# Fitting a nanobody to a metallo-endopeptidase surface

The surface this nanobody covers includes a helical patch of mostly hydrophobic side chains and a neighbouring loop with more polar groups. It belongs to the target, a lysine-specific metallo-endopeptidase domain-containing protein from Rhodobacterales. All structures and binding effects here are computed, not measured.

Target sequence: MRQMLCGSVILMSSTLTVSAELATCDGYDITVSANNPDVVTAICDAAAQAQEIFKQCNVPSLSAPLHVDVVEDIRDGCVAMYHCGEGLVEVLSSDLMTQRRDINGAFSFLTIDRYFHSVIVHEITHAAFDAVHCPIDNCVVGSEYVAYAIQVMSLTADERQSFVDRAGLDRRVGRDELSALILYIAPHLFAQKVWTHLSQRDDPCGYIGQITEGRILLDFEVFE

Starting nanobody: EVQLVESGGGLVKPGGSLRLSCAASGFPLDRHLNFWFRQAPGKEREFVSAISRGGGTHYADSVKGRFTISRDNAKNSLYLQMNSLRAEDTAVYYCVTLDLRGRSRTDYWGQGTLVTVSS

Computed backbone of the complex, before any changes:
């Protein structure tokens, strides 16, 4: 069997070849597969912000290596996904994320770059929460509460004000409104209720810490 | 294999009543969240009612006081009692269940049953 040798060298412009590269976020045990360095930088910047927020709110730092893979397809309705127990985040490219995001979603008002940033923060928070012990059958509500809370904290002050204004929740929000039911039927409303409920706590970061330490179990109560 | 089969749809006059049933197989309904959704022609799917694993119920504002969700765990069946029906209740009604084991969210949808409310 013989290898075919290329008989002519077509000089491809070295500036035009874009391929997936495995990169590491400096200072973190996070690797990234993406097809250009600007996307790697965007992911690593979002990861750095997430880790700073974790520190401020007593959220555990990531306990294991994490891989972030920029992909062209994820389940319908999803722009990103953390794979529990696998140390893997899948996220759509910016173009596909723009096509798939819910125009009426809680974060839809962000520019595409800011939306992408906030989504990475959300998924990295799931990775951090994966180390949290769940003493009952599931911790879906607790995990999403913390992920949405950290996602809103990653917004600029102006962006966060816009988030609050779009929510229009000018009343007390109780824990009975933060159920797996609401999360399933109206996830953007769940996100808005999370931030409103958290903002009504005397110590928001302390409250997040109580969830991640297992002292508050949002999934324990059956809601009517 | 998870299966949900709706029945009980039909034609009914305004003010009338219908009872929808959903027979589930392949899993126990009381381990999941259970829902009724509906879809009217040309509209998006709309939440109607839910029952939690512990039996707590929830209703869309448009159906509160008229519709009642219930579950019979022994028959592994979900029900929707629909009273005081209105023309705007005309839709295909779907039985839906959500598996929350661990941190996963997997939903299962039935094929639907048509309810028509018309003079």
């Amino acid at each position: 069997m013989r290898q075919m040798l290329c008989g002519s060298v077509i000089l491809m412009s070295s500036t035009l070849t874009v391929s997936a590269e495995l990169a590491t976020c400096d200072g973190y045990d996070i690797t990234v597969s993406a097809n250009n360095p600007d996307v790697v930088t965007a992911i690593c910047d979002a990861a750095a912000q997430a880790q700073e927020i974790f520190k401020q709110c007593n959220v555990p730092s990531l306990s294991a290596p994490l891989h972030v893979d920029v992909v062209e397809d994820i389940r319908d309705g999803c722009v990103a996904m953390y794979h529990c127990g696998e140390g893997l985040v899948e996220v759509l490219s910016s173009d596909l994320m723009t096509q798939r995001r819910d125009i009426n979603g809680a974060f839809s008002f962000l520019t595409i770059d800011r939306y992408f940033h906030s989504v990475i923060v959300h998924e990295i928070t799931h990775a951090a929460f994966d180390a949290v012990h769940c003493p009952i059958d599931n911790c879906v509500v607790g995990s999403e509460y913390v992920a949405y809370a950290i996602q809103v904290m990653s917004l600029t002050a102006d962006e966060r004000q816009s988030f609050v204004d779009r929510a229009g929740l000018d009343r007390r929000v109780g824990r009975d409104e933060l159920s797996a039911l609401i999360l399933y039927i109206a996830p953007h409303l769940f996100a808005q209720k999370v931030w409103t409920h958290l903002s009504q706590r005397d110590d928001p970061c302390g409250y997040i810490g109580q969830i991640t330490e297992g002292r508050i179990l949002l999934d324990f109560e059956v809601f009517e | 294999e998870v299966q949900l089969v709706e029945s009980g749809g039909g034609l009914v006059k305004p003010g009338g009543s219908l009872r929808l049933s959903c027979a589930a197989s392949g899993f126990p309904l009381d381990r999941h969240l259970n829902f009724w959704f509906r879809q009217a022609p040309g509209k998006e799917r709309e939440f109607v009612s839910a029952i939690s694993r512990g039996g707590g119920t929830h209703y869309a504002d448009s159906v509160k006081g008229r519709f009642t969700i219930s579950r019979d765990n022994a028959k592994n069946s979900l029900y929707l009692q629909m009273n005081s029906l209105r023309a705007e209740d005309t839709a295909v009604y779907y039985c839906v269940t959500l598996d929350l084991r661990g941190r996963s969210r997997t939903d299962y949808w039935g094929q639907g049953t048509l309810v028509t409310v018309s003079s």

Numbering is sequential along each chain rather than by an antibody scheme. Each design is compared with the parent, the best design so far.

## The helical patch and the binder's CDR1

Design 1. Does binding rise with methionine in place of Leu33 in CDR1 and histidine in place of Thr57 in CDR2?

Result: Yes, predicted binding rises greatly, and both edits carry forward. Leu33 rests against target Ala180, whereas the flexible Met33 meets Leu181. Thr57 grazes target Glu224, and His57 has no steady partner. In CDR3, Leu100 gains contact with target Asn138, Gly102 and Arg103 gain hydrogen bonds to the backbones of target Cys139 and Phe129 respectively, and Arg103 leaves target Cys84. Neither edit can take the credit alone.

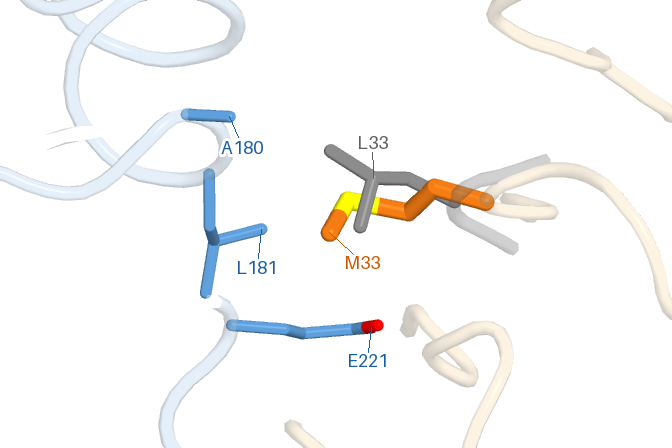
Methionine (orange) in place of Leu33 (gray), with target Ala180, Leu181 and Glu221 in blue. Only one of the repeated predictions is pictured each time, with dashes for its possible hydrogen bonds; the text counts only contacts that most of the models share.

Design 2. Does tyrosine in place of Met33 cost us any binding?

Result: Yes, the predicted loss is large, and Met33 stays. Tyrosine keeps target Leu181, adds Ala180 and hydrogen-bonds to Glu221, while binder Arg103 regains target Cys84. These added contacts do not explain the loss, though a rigid ring may fit poorly here.

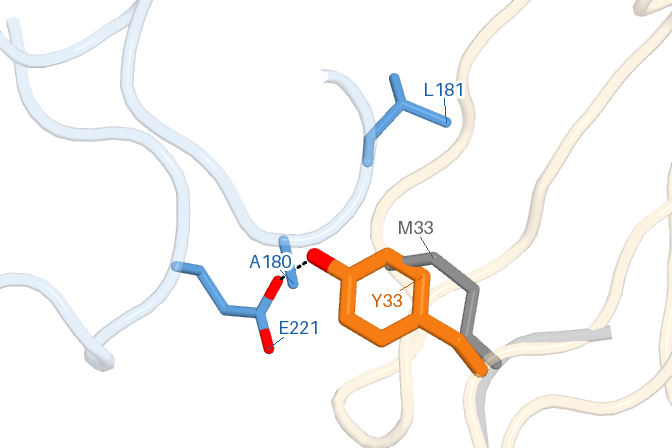
Tyrosine in place of Met33, with target Ala180, Leu181 and Glu221.

## Across the target's loop and helices

Design 3. In what direction, if any, does asparagine in place of Arg103 in CDR3 move binding?

Result: Upward, by prediction, and this design becomes the parent. Arginine lies against target Phe129 and Asp130 and hydrogen-bonds to the backbones of Phe129 and Val132. Asparagine instead touches target Val140 and bonds to the backbone of Cys139, which loses its bond to binder Gly102. A compact, neutral amide may settle more easily beside this loop.

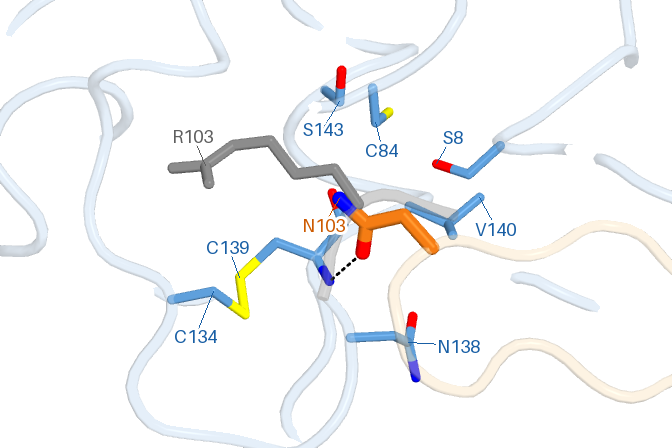
Asparagine in place of Arg103, with target residues including Cys139, Val140 and Ser143.

Design 4. Is binding preserved with glutamate in place of Phe35 in CDR1?

Result: No, it is predicted to fall sharply, so Phe35 stays. The ring packs against target Leu181, Tyr184 and Ile185. The variant cannot be placed reliably on the target, so its contacts are unknown. Burying a charge in this oily patch probably costs more than it returns.

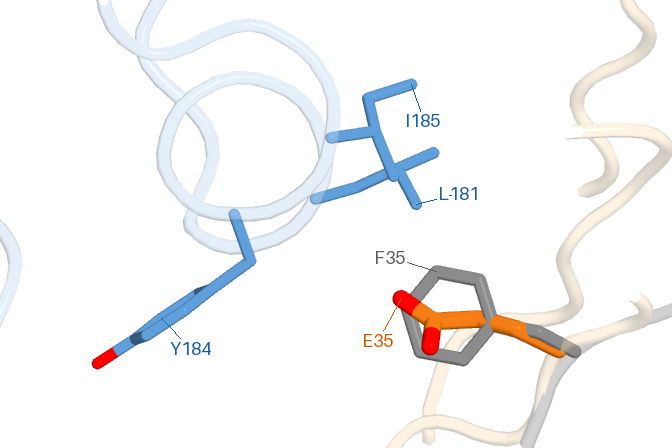
Glutamate in place of Phe35, with target Leu181, Tyr184 and Ile185.

Design 5. Does binding rise with histidine in place of Asn103?

Result: No, predicted binding falls steeply, and the parent stands. Asparagine bonds to the backbone of target Cys139 and touches Val140, but histidine yields no trustworthy complex. Its ring may be an awkward shape for this space.

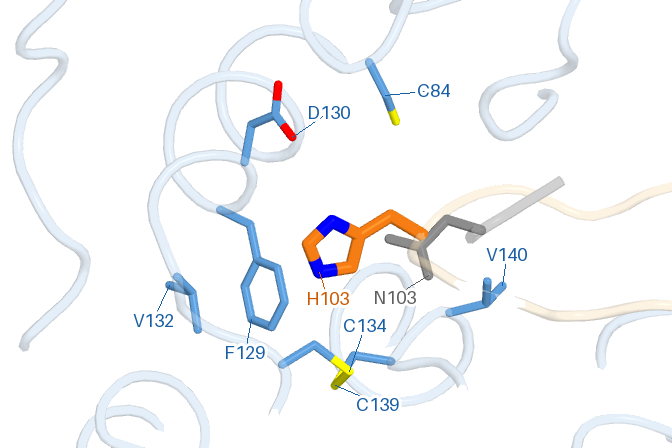
Histidine in place of Asn103, with target residues including Phe129, Cys139 and Val140.

Design 6. Does isoleucine in place of Leu100 in CDR3 cost us anything?

Result: Yes, much of the predicted binding is lost, so Leu100 remains. Leucine nestles against target Asn138 and Val140, while the variant's placement is uncertain. Isoleucine is the same size but branches closer to the backbone, which suggests that shape matters here as well as hydrophobicity.

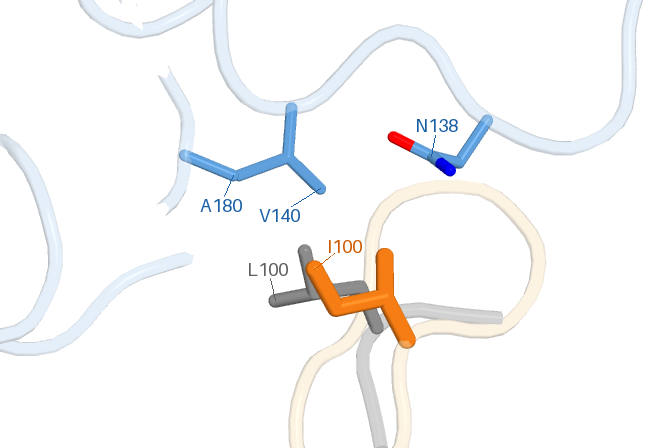
Isoleucine in place of Leu100, with target Asn138, Val140 and Ala180.

Design 7. Which way, if any, does binding move with leucine in place of Arg53 in CDR2 and arginine in place of Ser104 in CDR3?

Result: It stays about level in the prediction, and neither edit is kept. Arg53 forms salt bridges with target Asp137 and Glu221, whereas leucine only brushes Asn138. Ser104 skims target Val140, and arginine skims both Val140 and Ser8. Binder Phe35 also loses target Ile185. The salt bridges may be worth little, as is common near water, although the edits could offset each other.

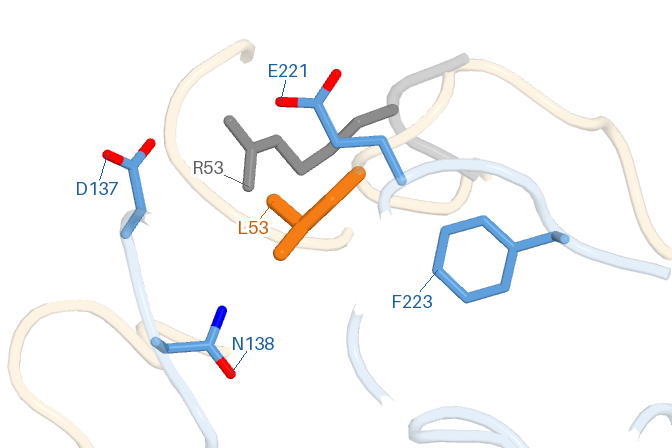
Leucine in place of Arg53, with target Asp137, Asn138, Glu221 and Phe223.

Design 8. Is binding preserved with phenylalanine in place of Met33 and asparagine in place of Leu100?

Result: No, modelled binding is greatly reduced, and both edits are dropped. In the parent, Met33 meets target Leu181, and Leu100 meets target Asn138 and Val140. No dependable arrangement emerges for the variant. A ring at 33, a polar group at 100, or both could be responsible.

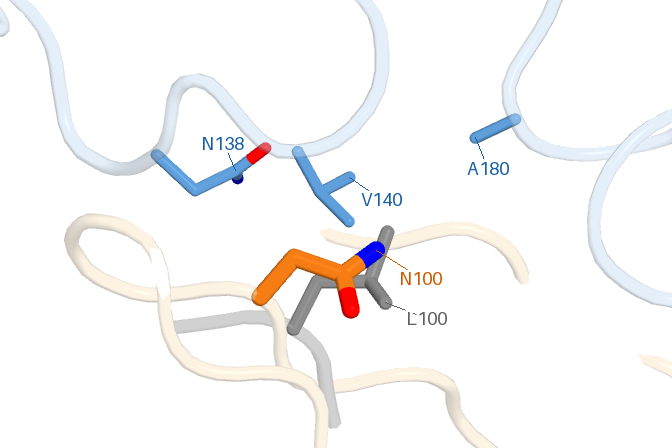
Asparagine in place of Leu100, with target Asn138, Val140 and Ala180.

Design 9. Does binding rise with lysine in place of Arg101 in CDR3?

Result: No, it is predicted to stay flat, and Arg101 remains. Both side chains are positive and only graze target Asp137 and Asn138, which may explain the tolerance. Nearby, binder Asn103 trades target Cys139 and Val140 for Phe129. Binder Gly102 regains its bond to target Cys139, and binder Arg105 loses its salt bridge to target Glu144.

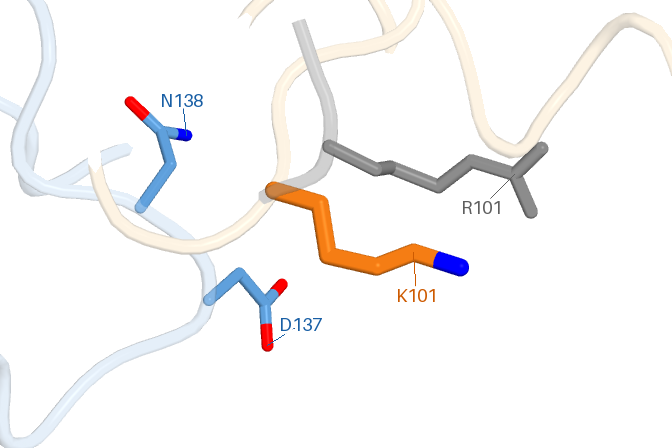
Lysine in place of Arg101, with target Asp137 and Asn138.

Design 10. Does isoleucine in place of Met33 cost any binding?

Result: No, computed binding holds, though without a gain the parent keeps methionine. The contact shifts from target Leu181 to Ala180, while binder Ala50 picks up Leu181 and binder Phe47 lets it go. This position seems to accept more than one aliphatic shape.

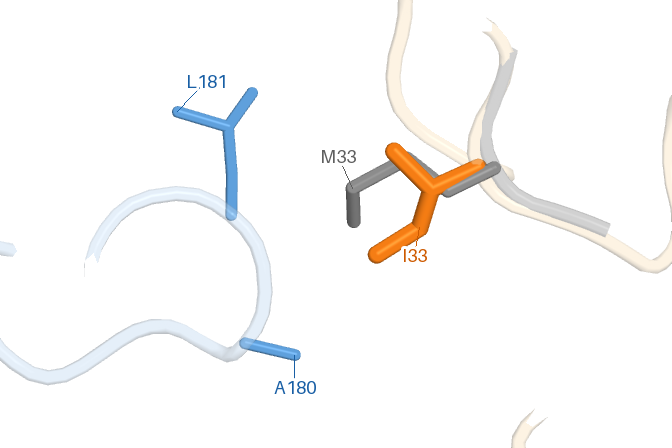
Isoleucine in place of Met33, with target Ala180 and Leu181.

## Along the binder's CDR3

Design 11. In what direction, if any, does alanine in place of Gly102 move binding?

Result: Far downward, by prediction, so glycine stays. Both residues make a backbone hydrogen bond with target Asp137, but with alanine, binder Asn103 loses target Cys139 and Val140. Design 9 loses those contacts harmlessly while gaining others, whereas here nothing replaces them. Glycine may permit a turn or close approach that a methyl group hinders.

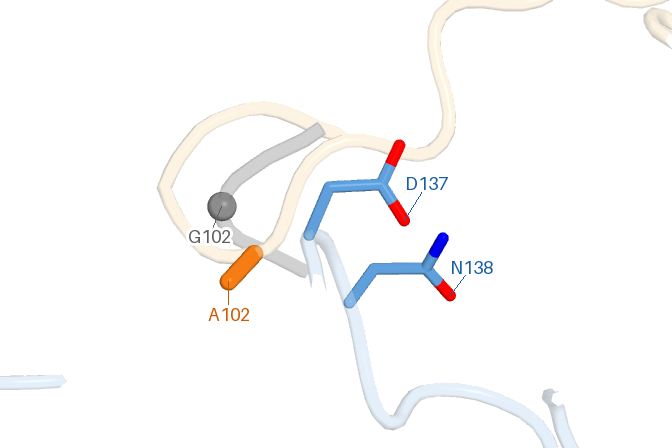
Alanine in place of Gly102, with target Asp137 and Asn138.

Design 12. Is binding preserved with histidine in place of Ser104?

Result: Yes, predicted binding is essentially preserved, and the parent is unchanged. Serine hardly reaches target Val140, while histidine leans on target Ile10 with no evident benefit. The position appears to have room for larger side chains.

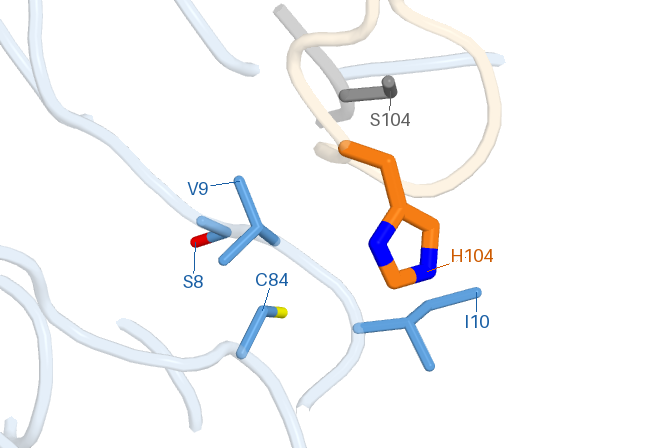
Histidine in place of Ser104, with target Ser8, Val9, Ile10 and Cys84.

Design 13. Does binding rise with methionine in place of Arg105?

Result: Yes, it is predicted to rise, and this design becomes the parent. Arginine touches target Leu5 and Val140 and forms a salt bridge with Glu144. Methionine gives up Glu144, keeps Leu5 and Val140, and adds Leu183 and Tyr184. These largely hydrophobic surroundings probably suit an uncharged chain better. Binder Gly102 and Ser104 also gain bonds to the backbones of target Cys139 and Ser8 respectively, while binder Asn103 moves from target Cys139 and Val140 to Phe129.

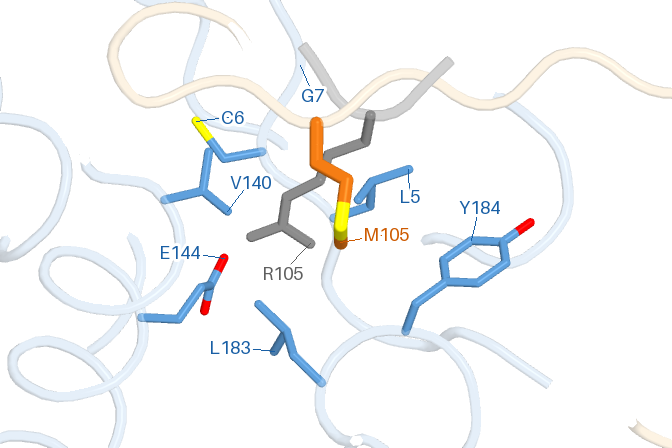
Methionine in place of Arg105, with target residues including Leu5, Val140, Glu144, Leu183 and Tyr184.

Design 14. Do methionine in place of Asn103 and leucine in place of Met105 cost us anything?

Result: No, modelled binding holds about level, and the parent is retained. Asn103 touches target Phe129 and Ser143, while methionine there touches Phe129, Val132 and Cys139. Leu105 keeps target Val140 and Tyr184 but loses Leu5 and Leu183. Both edits may be neutral, or their effects may cancel.

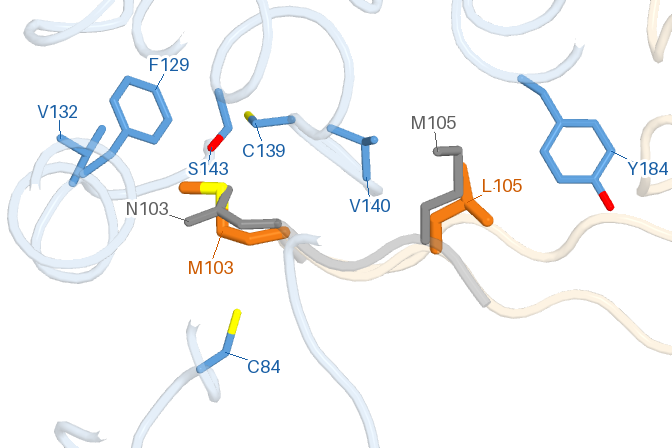
Methionine in place of Asn103 and leucine in place of Met105, with target residues including Phe129, Val140 and Tyr184.

## The whole interface

Design 13 is the best overall and is predicted to bind far better than the start, with a confidently modelled interface. It carries Met33, His57, Asn103 and Met105.

Final nanobody: EVQLVESGGGLVKPGGSLRLSCAASGFPLDRHMNFWFRQAPGKEREFVSAISRGGGHHYADSVKGRFTISRDNAKNSLYLQMNSLRAEDTAVYYCVTLDLRGNSMTDYWGQGTLVTVSS

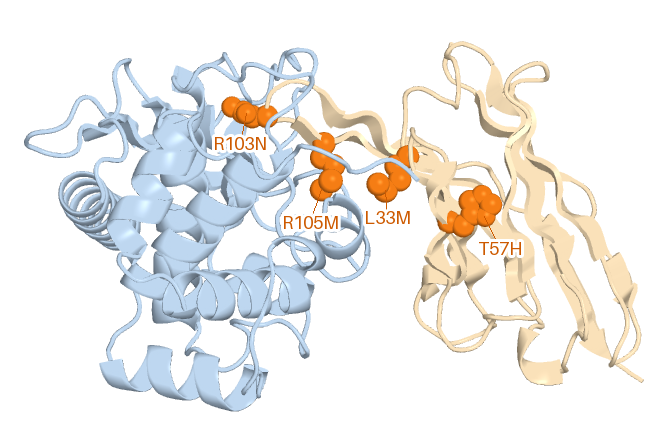
The final complex, with the target pale blue, the binder pale orange and side chains that differ from the start as orange spheres.

The predictions favor hydrophobic cover for target Leu181, Tyr184 and Ile185. Binder Phe35 spans this patch, supported by Phe37, Phe47, His58, Val96 and Leu98, while Asp107 and Trp109 hydrogen-bond to target Tyr184. Of these binder residues, only Phe35 is tested by an edit. Beside them, position 33 does best with an aliphatic chain such as methionine or isoleucine.

In CDR3, the predictions favor leucine at 100, glycine at 102 for backbone pairing with target Asp137 and Cys139, asparagine at 103, and hydrophobic methionine at 105. Methionine at 103 with leucine at 105 does about as well, and positions 101 and 104 tolerate the edits tried. The predictions argue against an aromatic ring at 33, a negative charge at 35, isoleucine at 100, alanine at 102 and histidine at 103, and more mildly against arginine at 103 or 105.